The target is a bacterial type II toxin-antitoxin system toxin of the RelE/ParE family.

Target sequence: MNFGVRTTPEADAQVRAIDGWWRQHRTAAPALFFDELEAAFSLISHAPDLGHSYRRSPIAGTRRVLLPRTRYHVYYVPLDGVVVVLAVWYAKRGNGPPLRLL

Starting antibody Fv, with heavy (HC) and light (LC) chains each numbered sequentially: VH: QVQLVQSGAEVKKPGSSVKVSCKASGGSLLFSVVHWVRQAPGQGLEWIGRIEIIFDETNYNQKFKGRATITADKSTSTAYMELSSLRSEDTAVYYCARPRRGGKLYFAYWGQGTLVTVSS VL: QIQLTQSPSSLSASVGDRVTITCSASSSVSYIYWYQQKPGKAPKAWIYYTSNLVSGVPSRFSGSGSGTDYTLTISSLQPEDFATYYCQQRRGYLITFGGGTKVEIK

Predicted complex (target, then binder):
């Protein structure tokens, strides 16, 4: 089953900022982040339960997947046939992303 | 342990409306979907519609489009289903149901049901 | 809109019997869900994605099928299995239930 993929405004802003930074500072592979992000969106669309549970989230059912080369996590929650992307966050940051109840 | 608690039984006259509530105790409806399903006495299950609360989207069984209105109040963690122009064949137990979180999509959580009796 | 037709509408069986319930869709679907309901109670999810048992469902239950034709099978009926069973499909967010199959004690 293919879940639709939708991003929160916060996740959208993070994606744009990271992609812009990557293209400017990683000129040998400027599209790598966006290409990995697209692959991850396709993966969680087809297999929404594949990501690891992220229990620190105040949003129950939050999962994350790792972008293997760029090392960002995509944080998401599957919701009745749609995957809602909550954040895209560098895996080596101390605390996780600022996930909030809306 | 999330529980869905529904409003009490109602007796209504034909032509009137009913509004059934469904409150999530011990949790929030925010990042959730609430479905409504009814069952007439001795009959099968019939899906009415759903509300998805993050993007404020509703979808209805075409049979009920125009008569059913599904809403939610985020501040009270309560979903509502209103059915207008009631007829005797609308007599049923009305359930709210919530999908299991994740990709499995089955209805894991059900309210206790609300009997709505439509009689003159 | 997809219609689900369950067969039989009711059946009588003895403890220990093998029971098979069918669910036929008016057009091809990807998966079927099954629910068990006892009188006076809300339905309980039983089988998801055609063949996967919900946690706590006894292994004597199985589901199979593809396309338009699906089955729920109880290999050896137990006293607690006397209930009504509903199939359910979803296409996107739109949901249809079958008419139900009542399993009664013989």
């Amino acid at each position: 089953m293919n879940f639709g993929v939708r991003t929160t405004p916060e996740a959208d802003a993070q994606v744009r900022a990271i992609d812009g930074w990557w293209r400017q500072h990683r000129t040998a592979a400027p599209a790598l982040f966006f290409d990995e992000l697209e692959a991850a969106f396709s993966l969680i669309s087809h297999a929404p339960d594949l990501g690891h549970s992220y229990r620190r989230s105040p949003i129950a059912g939050t999962r994350r997947v790792l972008l293997p080369r760029t090392r960002y996590h995509v944080y998401y929650v599957p919701l009745d046939g749609v995957v809602v992307v909550l954040a895209v966050w560098y895996a080596k940051r101390g605390n996780g992303p600022p996930l909030r109840l809306l | 342990q999330v529980q869905l608690v529904q409003s009490g039984a109602e007796v209504k006259k034909p032509g009137s409306s009913v509004k059934v509530s469904c409150k999530a105790s011990g949790g929030s409806l925010l990042f959730s979907v609430v479905h409504w399903v009814r069952q007439a006495p001795g009959q099968g299950l019939e899906w009415i519609g759903r509300i998805e609360i993050i993007f404020d989207e509703t979808n209805y069984n075409q049979k009920f489009k125009g008569r059913a209105t599904i809403t939610a109040d985020k501040s009270t963690s309560t979903a509502y289903m209103e059915l207008s122009s009631l007829r005797s064949e609308d007599t049923a137990v009305y359930y709210c149901a919530r999908p299991r979180r994740g990709g499995k999509l089955y209805f894991a959580y059900w309210g206790q049901g609300t009997l709505v009796t439509v009689s003159s | 809109q997809i219609q689900l037709t369950q067969s039989p509408s009711s059946l009588s069986a003895s403890v220990g019997d093998r029971v098979t319930i069918t669910c036929s869709a008016s057009s091809s679907v990807s998966y079927i869900y099954w629910y068990q309901q006892k009188p006076g109670k809300a339905p309980k999810a039983w089988i998801y994605y055609t063949s996967n048992l919900v946690s706590g469902v006894p292994s004597r239950f199985s589901g199979s099928g593809s396309g338009t034709d699906y089955t729920l099978t109880i290999s050896s009926l137990q006293p607690e299995d006397f209930a009504t069973y509903y199939c359910q499909q979803r296409r996107g967010y739109l949901i249809t239930f079958g008419g139900g199959t009542k399993v009664e004690i013989k």

All structures and outcomes here come from computed predictions, not from measurements.

Introducing HC G103L into CDR-H3 sharply lowers the binder's predicted affinity. In the template, meaning the best design so far, the backbone of HC Gly103 hydrogen-bonds to target Asp49. The mutant cannot be placed reliably on the target, so its contacts are unknown. Leucine may crowd this spot or restrict a loop shape that glycine allows.

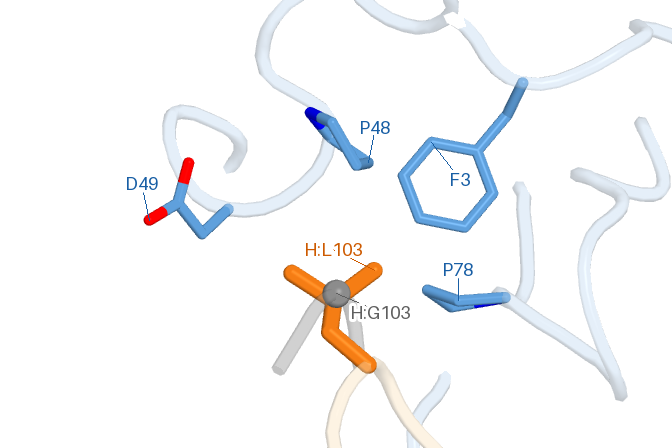
HC G103L near target Phe3, Pro48, Asp49 and Pro78, with the old side chain in gray, the new one in orange and target residues in blue. Dashes in these pictures mark polar contacts in a single prediction; the description keeps to bonds found in a majority of the models.

With HC L105W applied in CDR-H3, binding is predicted to be greatly reduced. HC Leu105 lies against target Met1, Phe3, Asp80 and Gly81, whereas the tryptophan mutant has no dependable modelled position. The large, rigid indole may fit poorly among these residues.

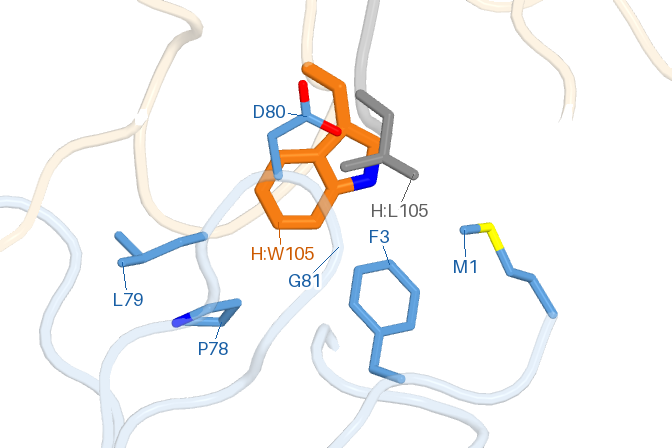
HC L105W with target Met1, Phe3 and Pro78 through Gly81.

With HC L105Y introduced instead, predicted affinity holds roughly steady. The tyrosine keeps target Phe3, exchanges leucine's other partners for target Pro78 and Leu79, and hydrogen-bonds to target Asp49, which loses its bond to HC Gly103. HC Arg101 gains contact with target Val77 and Leu79, HC Ile54 leaves Leu79, and HC Arg50 trades its salt bridge with target Asp80 for a bond to that residue's backbone. An aromatic ring can thus fit here, but gains and losses appear to cancel, and the template keeps leucine.

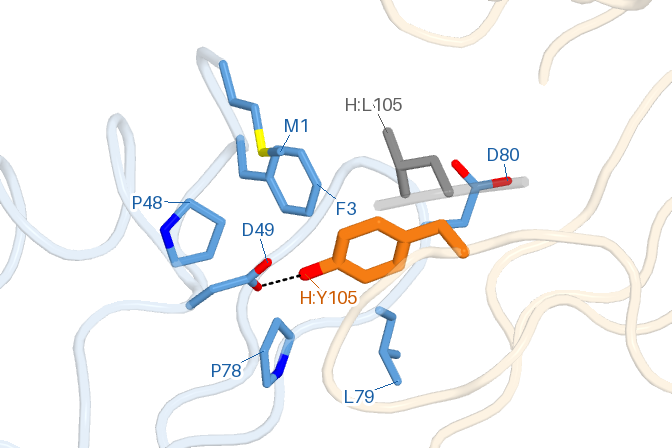
HC L105Y with target residues including Met1, Phe3, Asp49, Pro78 and Leu79.

Carrying HC G103R, the binder is severely impaired in predicted binding relative to the template. Arginine could in principle pair with target Asp49, the partner of the glycine backbone, but no reliable complex emerges. As with leucine, bulk may be the difficulty, and a complementary charge does not appear to offset it.

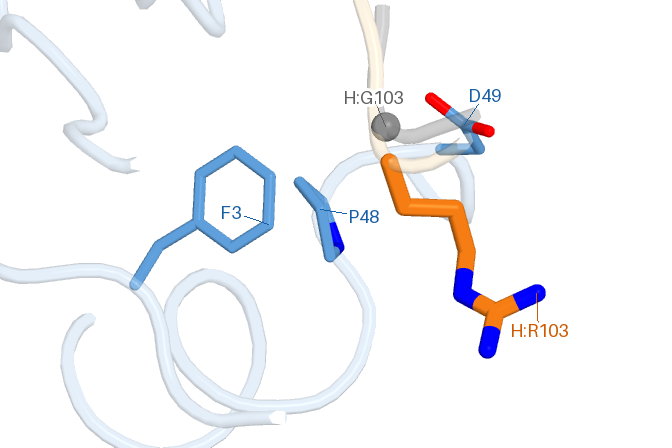
HC G103R beside target Phe3, Pro48 and Asp49.

The mutant combining HC E52I and LC Y31S is predicted to engage the target more strongly, and it becomes the template. In CDR-H2, HC Glu52 only grazes target Leu79, and the isoleucine only grazes target Val82. In CDR-L1, serine gives up the tyrosine's contact with target Met1. The gains lie elsewhere: HC Gly102 forms a backbone-to-backbone hydrogen bond with target Pro78, HC Arg50 bonds to the backbone of target Asp80, and HC Arg101 replaces HC Ile54 against target Leu79. Removing a negative charge near hydrophobic residues and the acidic target Asp80 plausibly helps, although neither swap is tested alone.

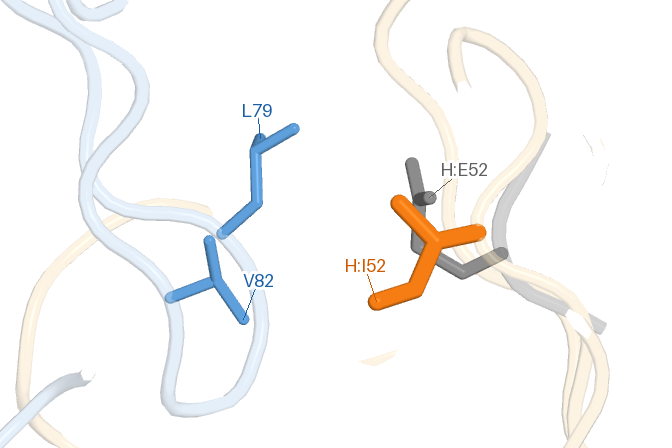
HC E52I beside target Leu79 and Val82.

The computed interface for HC V33R with HC H35N is far worse than that of the template. Both original CDR-H1 residues rest against target Asp80, and HC His35 also hydrogen-bonds to it. The mutant yields no trustworthy binding arrangement. Arginine may overfill the space, or the shorter asparagine may fail to reach the carboxylate, but the two effects cannot be separated.

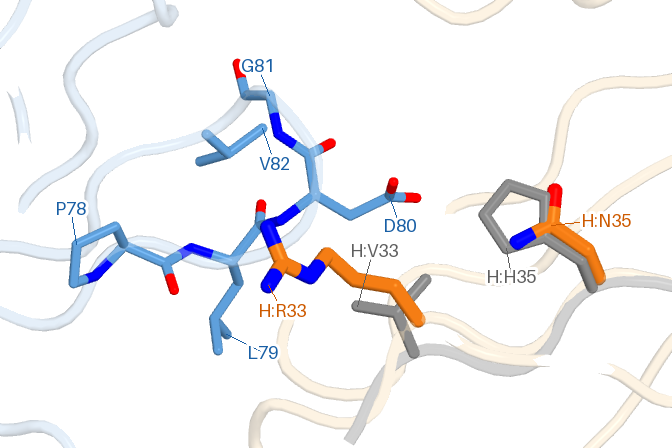
HC V33R and HC H35N, overlaid on the template's pose, with target Pro78 through Val82.

Introducing HC E57W into CDR-H2 lowers predicted affinity. HC Glu57 forms a salt bridge with target Arg6, which tryptophan replaces with packing against Arg6 and target Val84. Other CDR-H2 residues gain contact with target Leu79 and Asp80, but HC Leu30 loses target Leu102, and HC Phe31 loses target Val77 and Leu86. The added packing apparently does not repay the loss of the charge pair and these hydrophobic contacts.

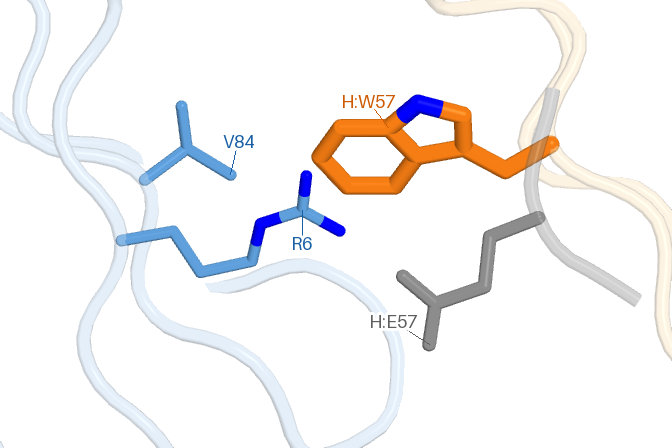
HC E57W beside target Arg6 and Val84.

With HC F31R in CDR-H1 and HC P99A in CDR-H3 applied together, binding is expected to be much reduced. HC Phe31 sits on a hydrophobic patch formed by target Ile59, Val77 and Leu86. Arginine retains only Ile59 from this patch and reaches target Leu101. HC Ala99 contacts target Asp80, as the proline does. The HC Arg50 salt bridge to target Asp80 disappears, along with the HC Arg101 contact with target Leu79 and the HC Gly102 bond to target Pro78. Placing a charge on a nonpolar patch is a plausible cause, though this mutant alone cannot establish it.

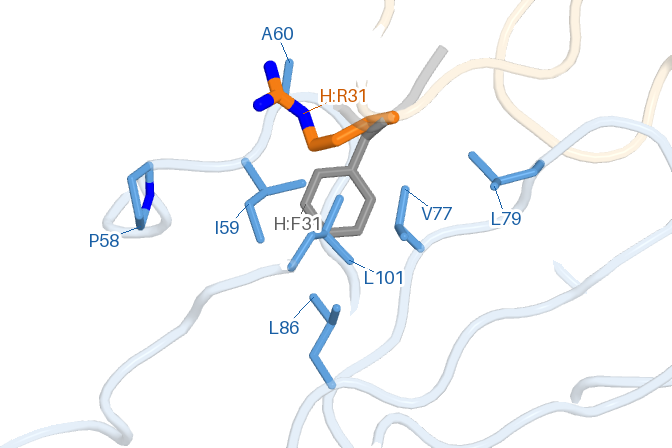
HC F31R with target residues including Ile59, Val77, Leu86 and Leu101.

With HC V33I introduced in CDR-H1, predicted affinity falls steeply. Isoleucine keeps valine's contact with target Asp80 and adds target Leu79, while HC Phe31 loses target Val77. These modest changes do not explain so large a drop. Together with the earlier mutant containing HC Arg33, the result suggests that this position has little room for anything larger than valine.

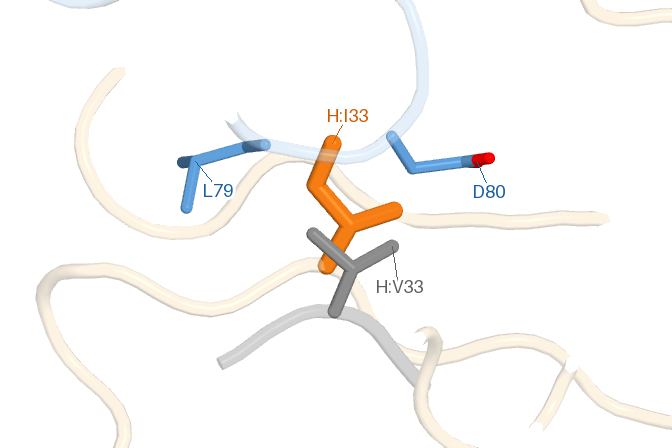
HC V33I beside target Leu79 and Asp80.

Carrying HC P99A alone, the binder improves in predicted binding, and the swap joins the template. Alanine preserves proline's contact with target Asp80. HC Val33 gains target Leu79, but HC Phe31 loses target Val77, and HC Arg50 loses both its salt bridge and its hydrogen bond to target Asp80. The contacts do not readily account for the gain; removing the proline ring may let the base of CDR-H3 settle more favorably. Since alanine helps on its own, HC F31R is the likely source of the earlier double mutant's decline.

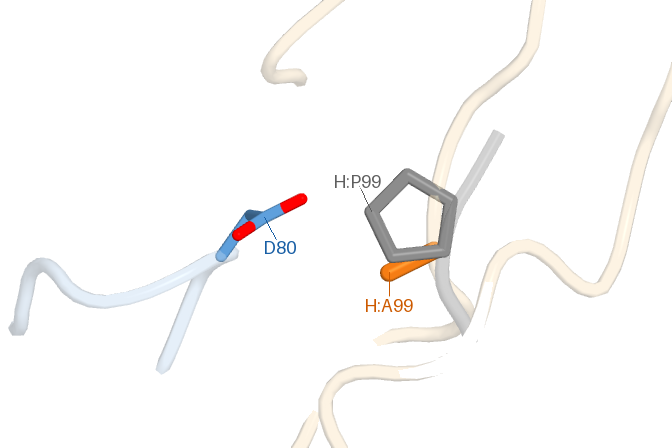
HC P99A beside target Asp80.

In the mutant pairing HC R50H with HC G103F, modelled engagement with the target weakens. HC Arg50, in CDR-H2, now only brushes target Asp80, and histidine makes no persistent contact. HC Phe103 lies against target Phe3, Pro48 and Asp49, but lacks glycine's backbone hydrogen bond to Asp49. That bond may be worth more than the new packing, although removing a positive charge near target Asp80 could also contribute.

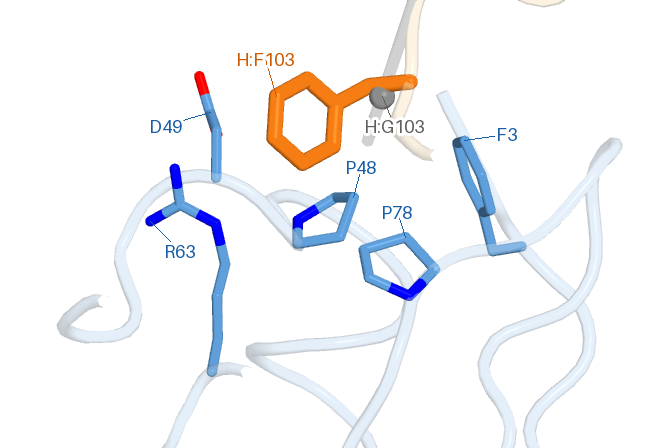
HC G103F with target Phe3, Pro48, Asp49, Arg63 and Pro78.

The predicted interface for HC S28Y with HC G103M is worse than the template's. HC Ser28, in CDR-H1, has no stable partner, whereas tyrosine reaches target Leu101. HC Met103 rests against target Phe3, Pro48 and Asp49, again without the backbone bond. Both swaps add packing, so the missing hydrogen bond is a reasonable suspect, though a cost from the tyrosine is not excluded.

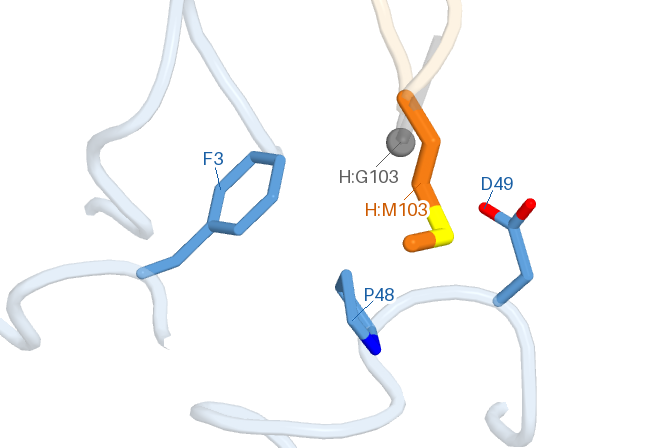
HC G103M beside target Phe3, Pro48 and Asp49.

Introducing LC Y93N into CDR-L3 leaves predicted affinity about the same. Neither tyrosine nor asparagine makes lasting contact with the target, which probably explains why a considerable change in size matters so little. The template retains LC Tyr93.

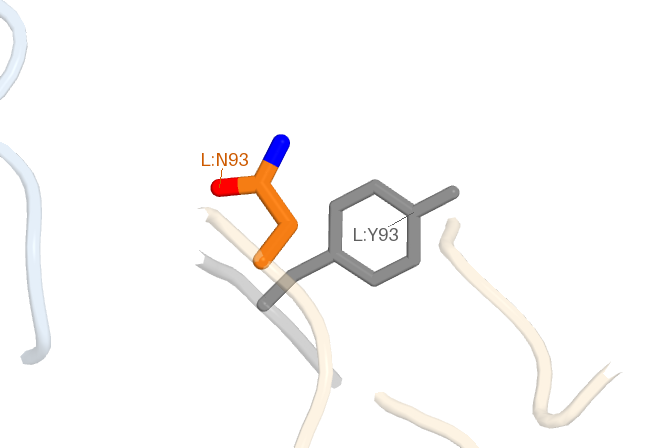
LC Y93N, with no target residue near enough to be drawn.

With HC R50K and HC G103N applied, computed binding is reduced. Lysine preserves the positive charge but loses arginine's marginal contact with target Asp80. HC Asn103 touches target Phe3, Pro48 and Asp49 and, although polar, does not keep the backbone bond to Asp49. The swaps are not separated, but phenylalanine, methionine and asparagine at HC position 103 now share the same lost bond and the same direction of outcome.

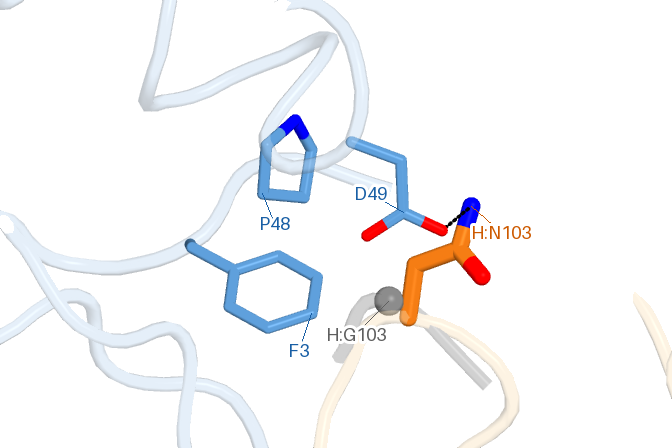
HC G103N beside target Phe3, Pro48 and Asp49.

With HC R100P and HC G103S introduced in CDR-H3, predicted affinity rises, and both swaps enter the template. Neither arginine nor proline at HC position 100 contacts the target consistently. HC Ser103 keeps glycine's backbone hydrogen bond to target Asp49 and adds another through its hydroxyl, while HC Phe55 gains target Thr7. Serine seems small enough to preserve the loop's approach while offering a donor to the aspartate. Proline may also help by stiffening the loop, so the gain belongs to the pair.

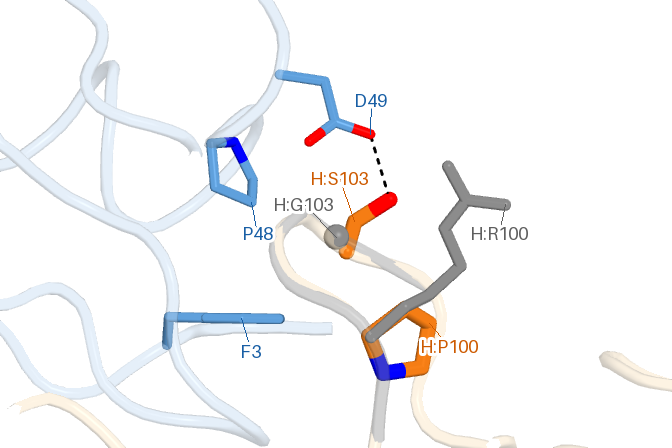
HC G103S and HC R100P with target Phe3, Pro48 and Asp49.

This last template is the best design overall. It carries HC E52I, P99A, R100P and G103S together with LC Y31S. Its interface is modelled with confidence, and its predicted binding is far better than that of the starting antibody.

Final sequence: VH: QVQLVQSGAEVKKPGSSVKVSCKASGGSLLFSVVHWVRQAPGQGLEWIGRIIIIFDETNYNQKFKGRATITADKSTSTAYMELSSLRSEDTAVYYCARAPRGSKLYFAYWGQGTLVTVSS VL: QIQLTQSPSSLSASVGDRVTITCSASSSVSSIYWYQQKPGKAPKAWIYYTSNLVSGVPSRFSGSGSGTDYTLTISSLQPEDFATYYCQQRRGYLITFGGGTKVEIK

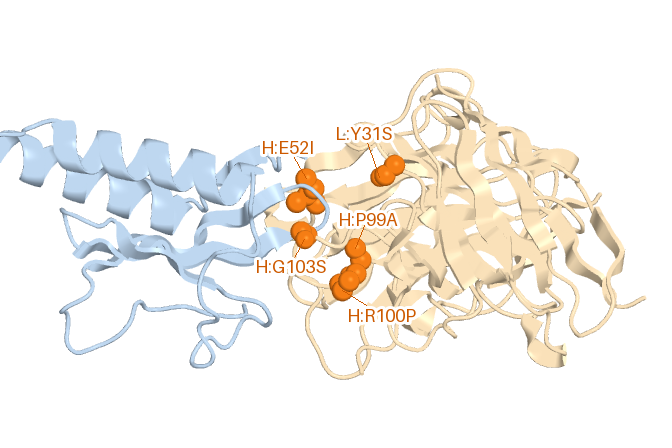
The whole final complex, with the target in pale blue, the binder in pale orange and side chains that differ from the start as orange spheres.

The predictions favor a binder that surrounds target Asp80 with polar partners and compact packing. HC His35 supplies a hydrogen bond, LC Arg90 supplies a salt bridge and a bond to the target backbone, and HC Val33 and Ala99 fit closely alongside. CDR-H3 extends this network: HC Arg101 bonds to the backbone of target Ala60, HC Gly102 pairs with the backbone of target Pro78, and HC position 103 suits glycine or serine, which maintain the bond to target Asp49.

Around this center, the models favor hydrophobic side chains: HC Phe31 on target Ile59, Val84 and Leu86, HC Leu30 on target Leu102, and HC Leu105 on target Met1 and Phe3, where tyrosine is also tolerated. HC Phe55 covers target Arg6, Thr7 and Val84, and an acidic residue at HC position 57 pairs with that arginine. HC Ile52 and LC Ser31 are favored as a pair despite making little direct contact.

The predictions argue against enlarging HC Val33, replacing HC Phe31 with arginine, placing tryptophan at HC position 57 or 105, and exceeding the size of serine at HC position 103. In these models, extra packing does not improve binding when the swapped residue gives up its own hydrogen bond or salt bridge to obtain it.